The binder covered an arginine-rich surface of an OmpR/PhoB-type domain-containing protein from an Actinomycetota bacterium, stretching from a helix across neighboring strands and loops. All structures and binding effects described here were computed, not measured in a laboratory.

Target sequence: MTGPRHGLTVTETAVLEVLRRCAGRVVGRATINREAGLDHCTERRCDSAIVSLRRVLGPDSIITVRRRGWMLTGAGAELAGELFGPRPAGADAPR

Starting binder sequence: RRRRRRYRRRANLSRRQRMLFQDVLTIGDWGFEDVFDEEGFTEEEFDEVEERMVRYIEKLSDDADYDSVLDRAVDRYRKAMLEIIRRKRRRRRQ

Backbone model:
């Protein structure tokens, strides 16, 4: 167990950042692929990243919403902040 | 009336089994996304697959290698989806 267990790949990090920006809201696969820079990758990289993120953040952290996508829960977002630090400015835009 | 039993069943899954269930739902749909829309999958049909997966998952040992178990569970999930697709197509031909 080390700080970079965080050992998230570039892909996993990018997917998590999209989910953290949208915490509490459902994000579709196409949106994740576009915003995480995965449009030219196999679609499995996004899905595999979600699986890997759950191993780090627990089974209740990222909820699959049937046919719509995924949602980072409040508990998942808080644990992500504890493990990976705050998001860049604007991530939790006050609007 | 039966919703209470379904809820209880999922609540009895271990932490590892709950993670497995979420992971199966996440990656099991790969390659089926357009098919779900084309075939017009109903909520009842998705519930049917999920209930089958809960029954499969609840019998699994937490001692087994997670990645191997996940691979097999995904295969079972996709098999259940294919069975439903074949059923739906047969009904349309009638």
């Amino acid at each position: 167990m080390t700080g970079p267990r965080h050992g998230l790949t570039v892909t996993e990090t990018a997917v998590l950042e999209v989910l953290r920006r949208c915490a509490g809201r459902v994000v579709g696969r196409a949106t994740i692929n576009r915003e995480a820079g995965l449009d030219h990758c196999t679609e499995r990289r996004c899905d595999s990243a979600i699986v890997s993120l759950r191993r780090v953040l627990g089974p209740d952290s990222i909820i699959t919403v049937r046919r719509r996508g995924w949602m980072l829960t409040g508990a998942g977002a808080e644990l992500a902040g504890e493990l990976f630090g705050p998001r860049p400015a604007g991530a939790d835009a006050p609007r | 009336r039966r919703r209470r039993r379904r809820y209880r069943r999922r609540a009895n899954l271990s932490r590892r089994q709950r993670m497995l269930f979420q992971d199966v739902l996440t990656i099991g749909d790969w390659g089926f996304e357009d098919v779900f829309d084309e075939e017009g999958f109903t909520e009842e049909e998705f519930d049917e697959v999920e209930e089958r997966m809960v029954r499969y998952i609840e019998k699994l040992s937490d001692d087994a290698d997670y990645d191997s178990v996940l691979d097999r569970a995904v295969d079972r999930y996709r098999k259940a989806m294919l069975e439903i697709i074949r059923r739906k197509r047969r009904r349309r031909r009638q």

The second helix of this 94-residue minibinder lay along the target's V51, R54, P59 and T64. Its third helix faced the target's R66 and R67 loop, and its fourth reached the target's R55. Each mutant was made from, and compared with, the best design so far, called the reference. Mutations always refer to binder residues.

## Mutant 1

Per the model, binding after D23->A, L25->F, D47->N and Y66->D moved sharply downward. No reliable bound arrangement emerged. In the reference, binder D23 and D47 had formed salt bridges with target R54 and R66, while L25 and Y66 rested against target T64 and R55. Neutralizing both aspartates plausibly hurt on so basic a surface, though no single mutation could be blamed.

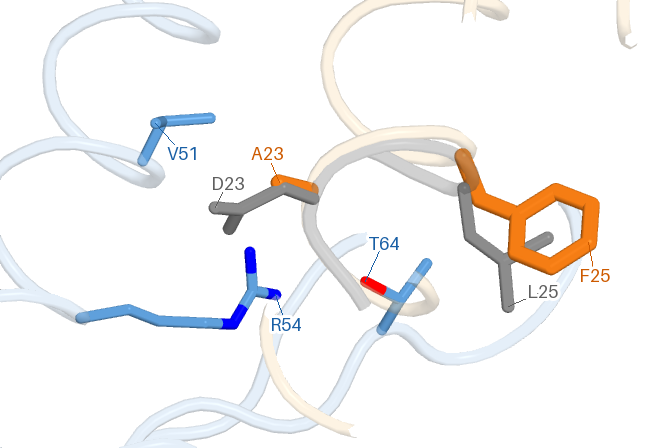
L25->F and D23->A overlaid on the reference pose near target V51, R54 and T64, with old side chains gray, new ones orange and target residues blue. Dashes in these pictures mark polar contacts in a single prediction; a bond that most other predictions lack is treated as absent in the text.

## Mutant 2

In the presence of M19->N, E33->D and E50->D, predicted binding appeared diminished. Binder M19 had spread across target R54, R55, G58 and P59; the smaller, polar asparagine retained only R54. D33 lost the salt bridge to target R29, perhaps for lack of reach. D50 still paired with target R66, but binder D47 no longer did.

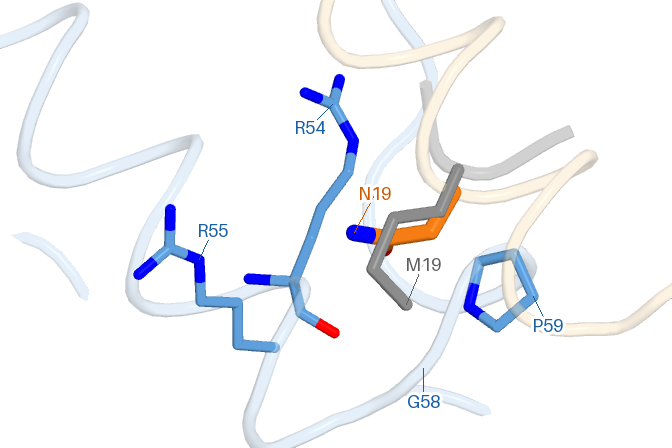
M19->N beside target R54, R55, G58 and P59.

## Mutant 3

With D23->P, E33->N, E43->D and D47->N in place, recognition of the target was predicted to deteriorate severely. The model could not place this binder with confidence. The mutations removed charges that had paired with target R54, R29 and R66, and proline, lacking a backbone NH, may also have disrupted the second helix.

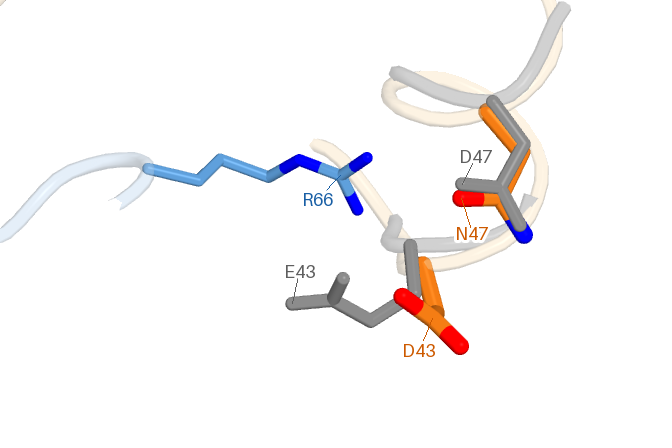
E43->D and D47->N overlaid on the reference pose near target R66.

## Mutant 4

R2->Y, W30->G, G31->L and E43->D together likely favored complex formation, by the model's estimate, and this mutant became the reference. Binder W30 had leaned on target E43 and R44. With that bulk gone, neighboring L31 took up the contact with R44, whose long aliphatic stem can suit a leucine. Binder D43 paired with target R67 instead of R66, and Y2 made no lasting contact.

Elsewhere, binder D29 replaced D47 as a partner for target R66, and Q22 gained a backbone hydrogen bond to target T64. A closer fit of the second helix was one possible explanation, but the mutations were not tested separately.

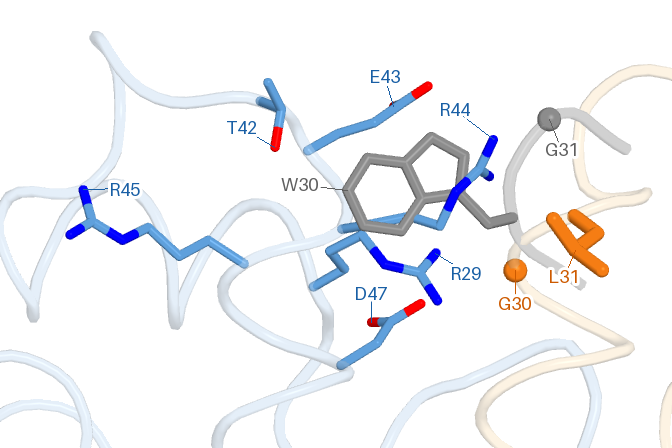
W30->G and G31->L near target R29, E43, R44 and D47.

## Mutant 5

With R10->M, T42->S and E45->D, the binder was predicted to grip the target better, and all three were carried into the new reference. None of these positions touched the target steadily before or after, so any effect was presumably indirect.

Binder Y2 now lay against target R66 and hydrogen-bonded to its backbone, and an unfavorable approach between binder E33 and target E43 disappeared. In exchange, binder L25 and D29 let go of R66, and binder R5 came near its like charge.

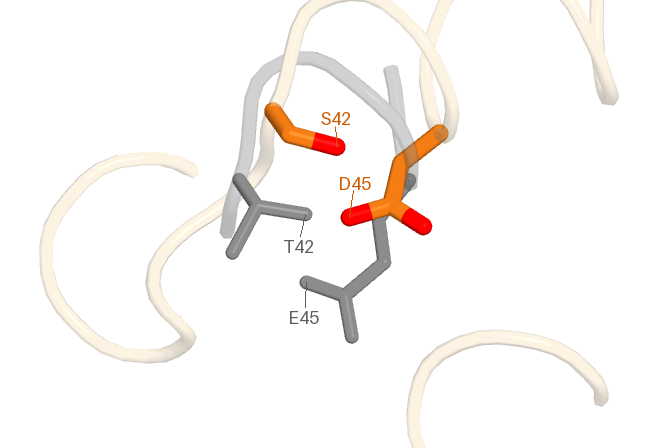
T42->S and E45->D, with no target residue close enough to draw.

## Mutant 6

Modelled binding after L25->F, D37->E, F46->L and D67->L moved downward. Binder F25 added contact with target R66, and L46 traded side-chain packing on R66 for a backbone hydrogen bond. However, E37 and L67 lost the salt bridges to target R67 and R55, and Y2 left R66. Those losses may have outweighed the gains; even keeping the charge at position 37 did not preserve its pairing.

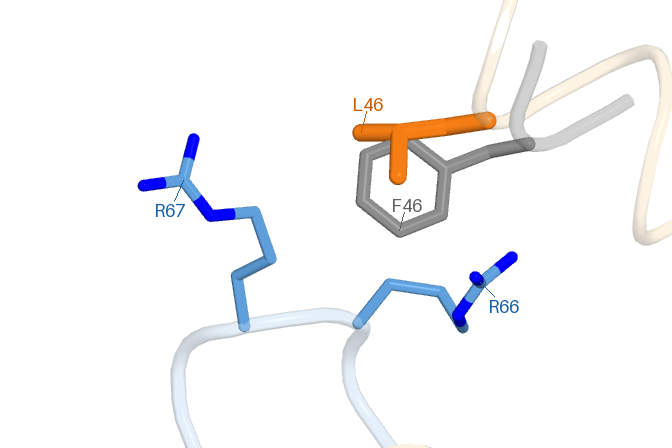
F46->L beside target R66 and R67.

## Mutant 7

In the presence of F32->Y, V54->F and R78->E, computed binding appeared greatly diminished. None of the original residues had a stable target contact, and among the replacements only Y32 grazed target R67. Binder Y2 lost its hold on target R66, while D29 and D34 gained salt bridges to target R29 and R44. These contacts hardly explained so large a drop; disturbed packing within the binder was a possibility.

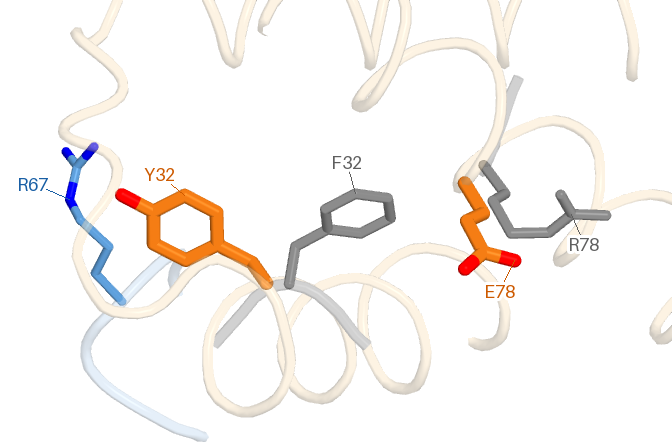
F32->Y and R78->E, with target R67.

## Mutant 8

Once R3->L, R78->E and I84->V were made, predicted recognition deteriorated. Binder R3 had only brushed target I63, V65 and M71, whereas leucine settled against I63, a reasonable hydrophobic match. Positions 78 and 84 stayed off the interface. The contacts offered no clear cause, although R78->E had also been part of the preceding mutant.

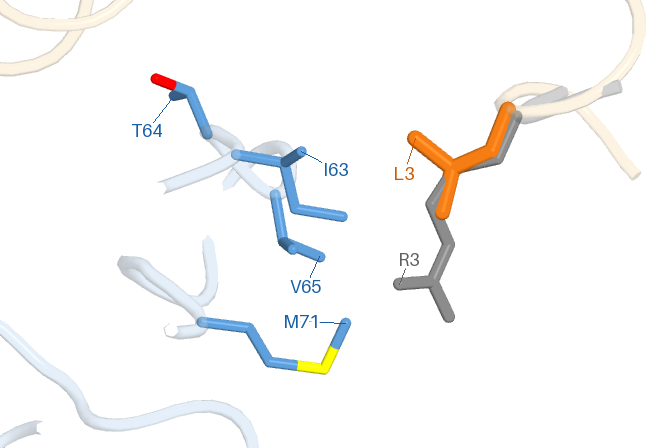
R3->L near target I63, T64, V65 and M71.

## Mutant 9

D23->S, D29->W, E33->Y and E50->K were predicted to disfavor complex formation strongly. The calculation gave no dependable complex to inspect. Every mutation removed an acid, including the partners of target R54, R29 and R66. Lysine also put a positive charge where R66 had found a negative one, so a poorer electrostatic match seemed likely.

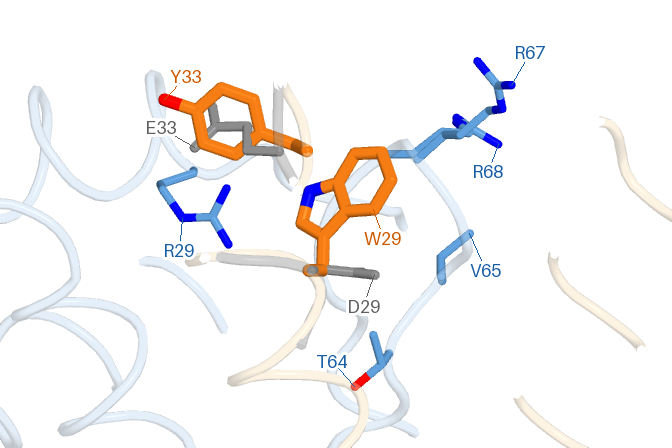
D29->W and E33->Y overlaid on the reference pose near target R29, T64, V65, R67 and R68.

## Mutant 10

With R6->N, D23->N, I27->Q and E50->R, the binder was expected to grip the target far worse. Its position on the target became uncertain. In the reference, binder R6 had hydrogen-bonded to the backbone of target T64, and I27 had covered target V51. Asparagine at 23 kept roughly aspartate's shape without its charge, hinting that the salt bridge to target R54 mattered, although the charge reversal at 50 clouded that inference.

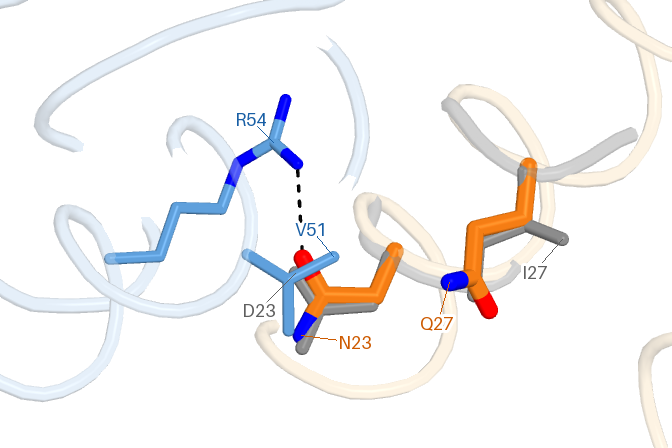
D23->N and I27->Q near target V51 and R54.

## Mutant 11

Per the model, binding after N12->R, L31->R, K59->Q and A73->S declined. Only position 31 touched the target, where leucine's packing against target R44 gave way to two positive charges in proximity, a likely source of repulsion. Around target R66, binder Y2 lost its hydrogen bond and D43 its salt bridge, while L25, D29 and Y77 gained contacts.

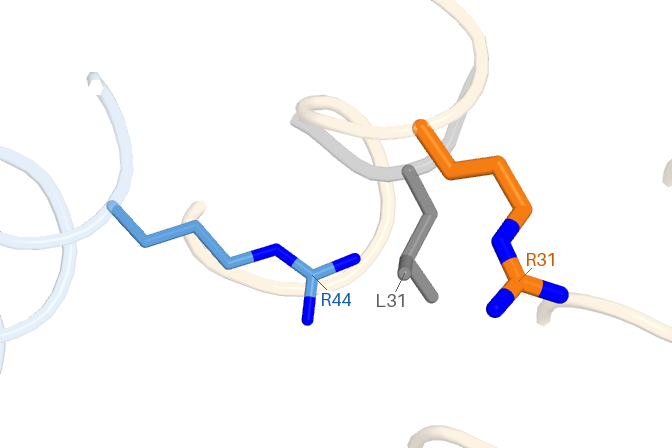
L31->R beside target R44.

## Mutant 12

In the presence of R15->F, E33->Y and L70->Q, modelled binding appeared weaker. Binder F15 lay against target P59, as the arginine had. Y33 contacted target R29 and hydrogen-bonded to target E43, but could not form the glutamate's salt bridge with R29. That loss may have mattered, as may the polar Q70, which replaced a leucine only lightly touching target V51.

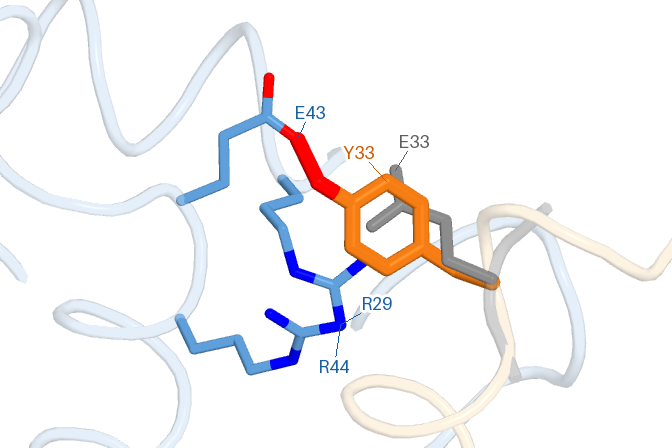
E33->Y near target R29, E43 and R44.

## Mutant 13

With R3->Q, R15->F, F36->W and F41->W introduced, recognition was predicted to continue essentially unaltered, and the reference was kept. Binder Q3 stayed peripheral and F15 again met target P59. W36 made fuller contact with target R67, while W41 preserved a backbone hydrogen bond to it, which needs no particular side chain. The apparent tolerance of F15 pointed toward the other two mutations as the cause of mutant 12's decline.

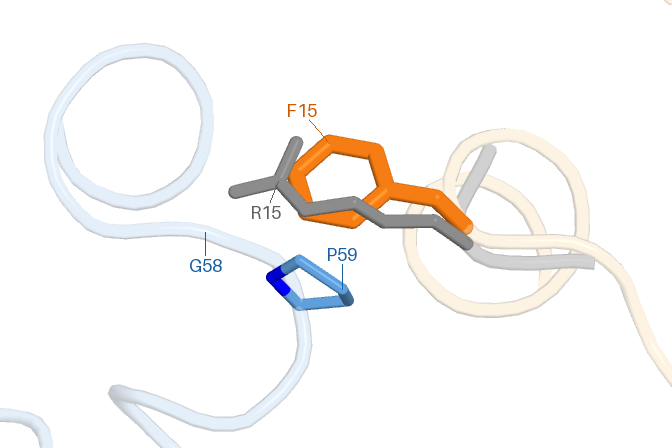
R15->F beside target G58 and P59.

## Mutant 14

Y2->D, E33->Q and D47->Y likely disfavored complex formation, by a large predicted margin. Binder D2 and Y47 both lost contact with target R66, and Q33 kept only a hydrogen bond to target R29 in place of a salt bridge. Binder R6 also released the backbone of target T64. Evidently, adding an acid near an arginine did not guarantee a pairing.

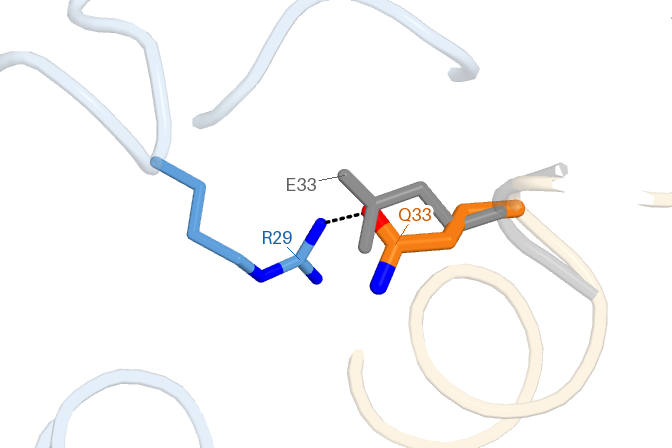
E33->Q beside target R29.

## Mutant 15

With R15->G, Q22->N, E50->K and L70->M, the binder was computed to grip the target much worse. No trustworthy binding mode was found. Binder Q22 had linked target R54 to the backbone of target T64, a span asparagine might not reach. Glycine removed the side chain covering target P59, and lysine again reversed the charge facing target R66. Any of these could have contributed.

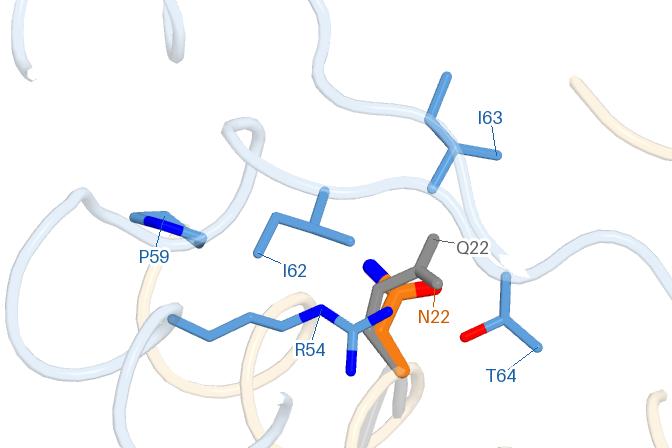
Q22->N near target R54, P59, I62, I63 and T64.

## Mutant 16

Predicted binding after R3->E, R18->H and L31->H moved steeply downward. Binder H18 lost arginine's salt bridge to target D60 and most of its contact with target P59, although binder R15 took over the pairing with D60. H31 still lay against target R44 and added a hydrogen bond, while E3 sat clear of the target. Binder M19 also left target R55, and Y2 lost its hydrogen bond to target R66, suggesting a loosening at several points.

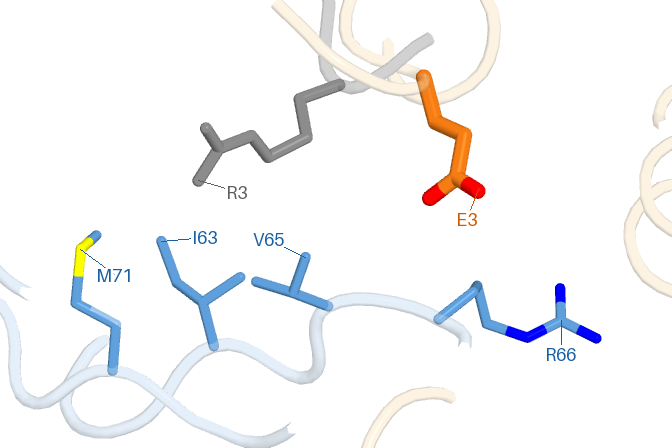
R3->E near target I63, V65, R66 and M71.

## What the predictions favored

The best design overall was mutant 5, carrying R2->Y, R10->M, W30->G, G31->L, T42->S, E43->D and E45->D. Its interface was modelled with confidence, and its predicted binding was far better than that of the starting binder.

Final binder sequence: RYRRRRYRRMANLSRRQRMLFQDVLTIGDGLFEDVFDEEGFSDEDFDEVEERMVRYIEKLSDDADYDSVLDRAVDRYRKAMLEIIRRKRRRRRQ

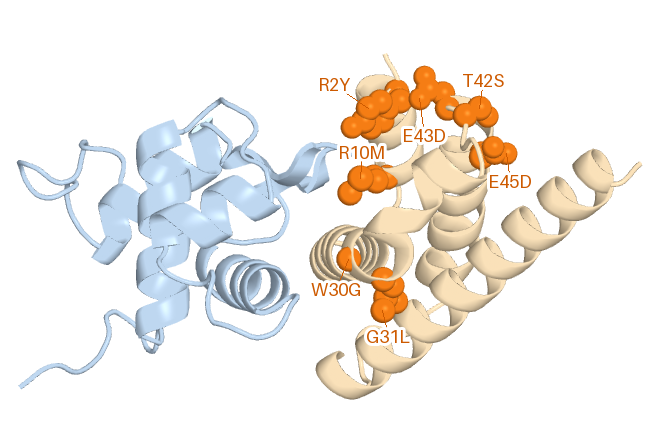
The final complex, with the target pale blue, the binder pale orange and side chains that differ from the start as orange spheres.

Because mutations came in groups, the preferences at individual positions remained inferences. The predictions favored a second helix with hydrophobic side chains at M19, L25, I27 and L31, set against target P59, T64, V51 and R44 respectively. Between them, polar Q22 and T26 supplied hydrogen bonds to target R54 and T64, with T26 also reaching target W70. Small G30 accompanied L31, while the ring of Y2 lay against target R66.

Around this core, the model favored acids facing the target's arginines: binder D23 for R54, E33 for R29, D37 for R67, D67 for R55, and D43, D47 and E50 for R66. Binder R18 supplied the opposite charge for target D60.

The changes to avoid were removing D23 or placing a positive charge at binder position 50, since every such mutant lacked a reliable predicted complex. Replacing E33, D47 or L31 also always accompanied weaker predicted binding, and larger aromatics at 36 and 41 brought no evident gain.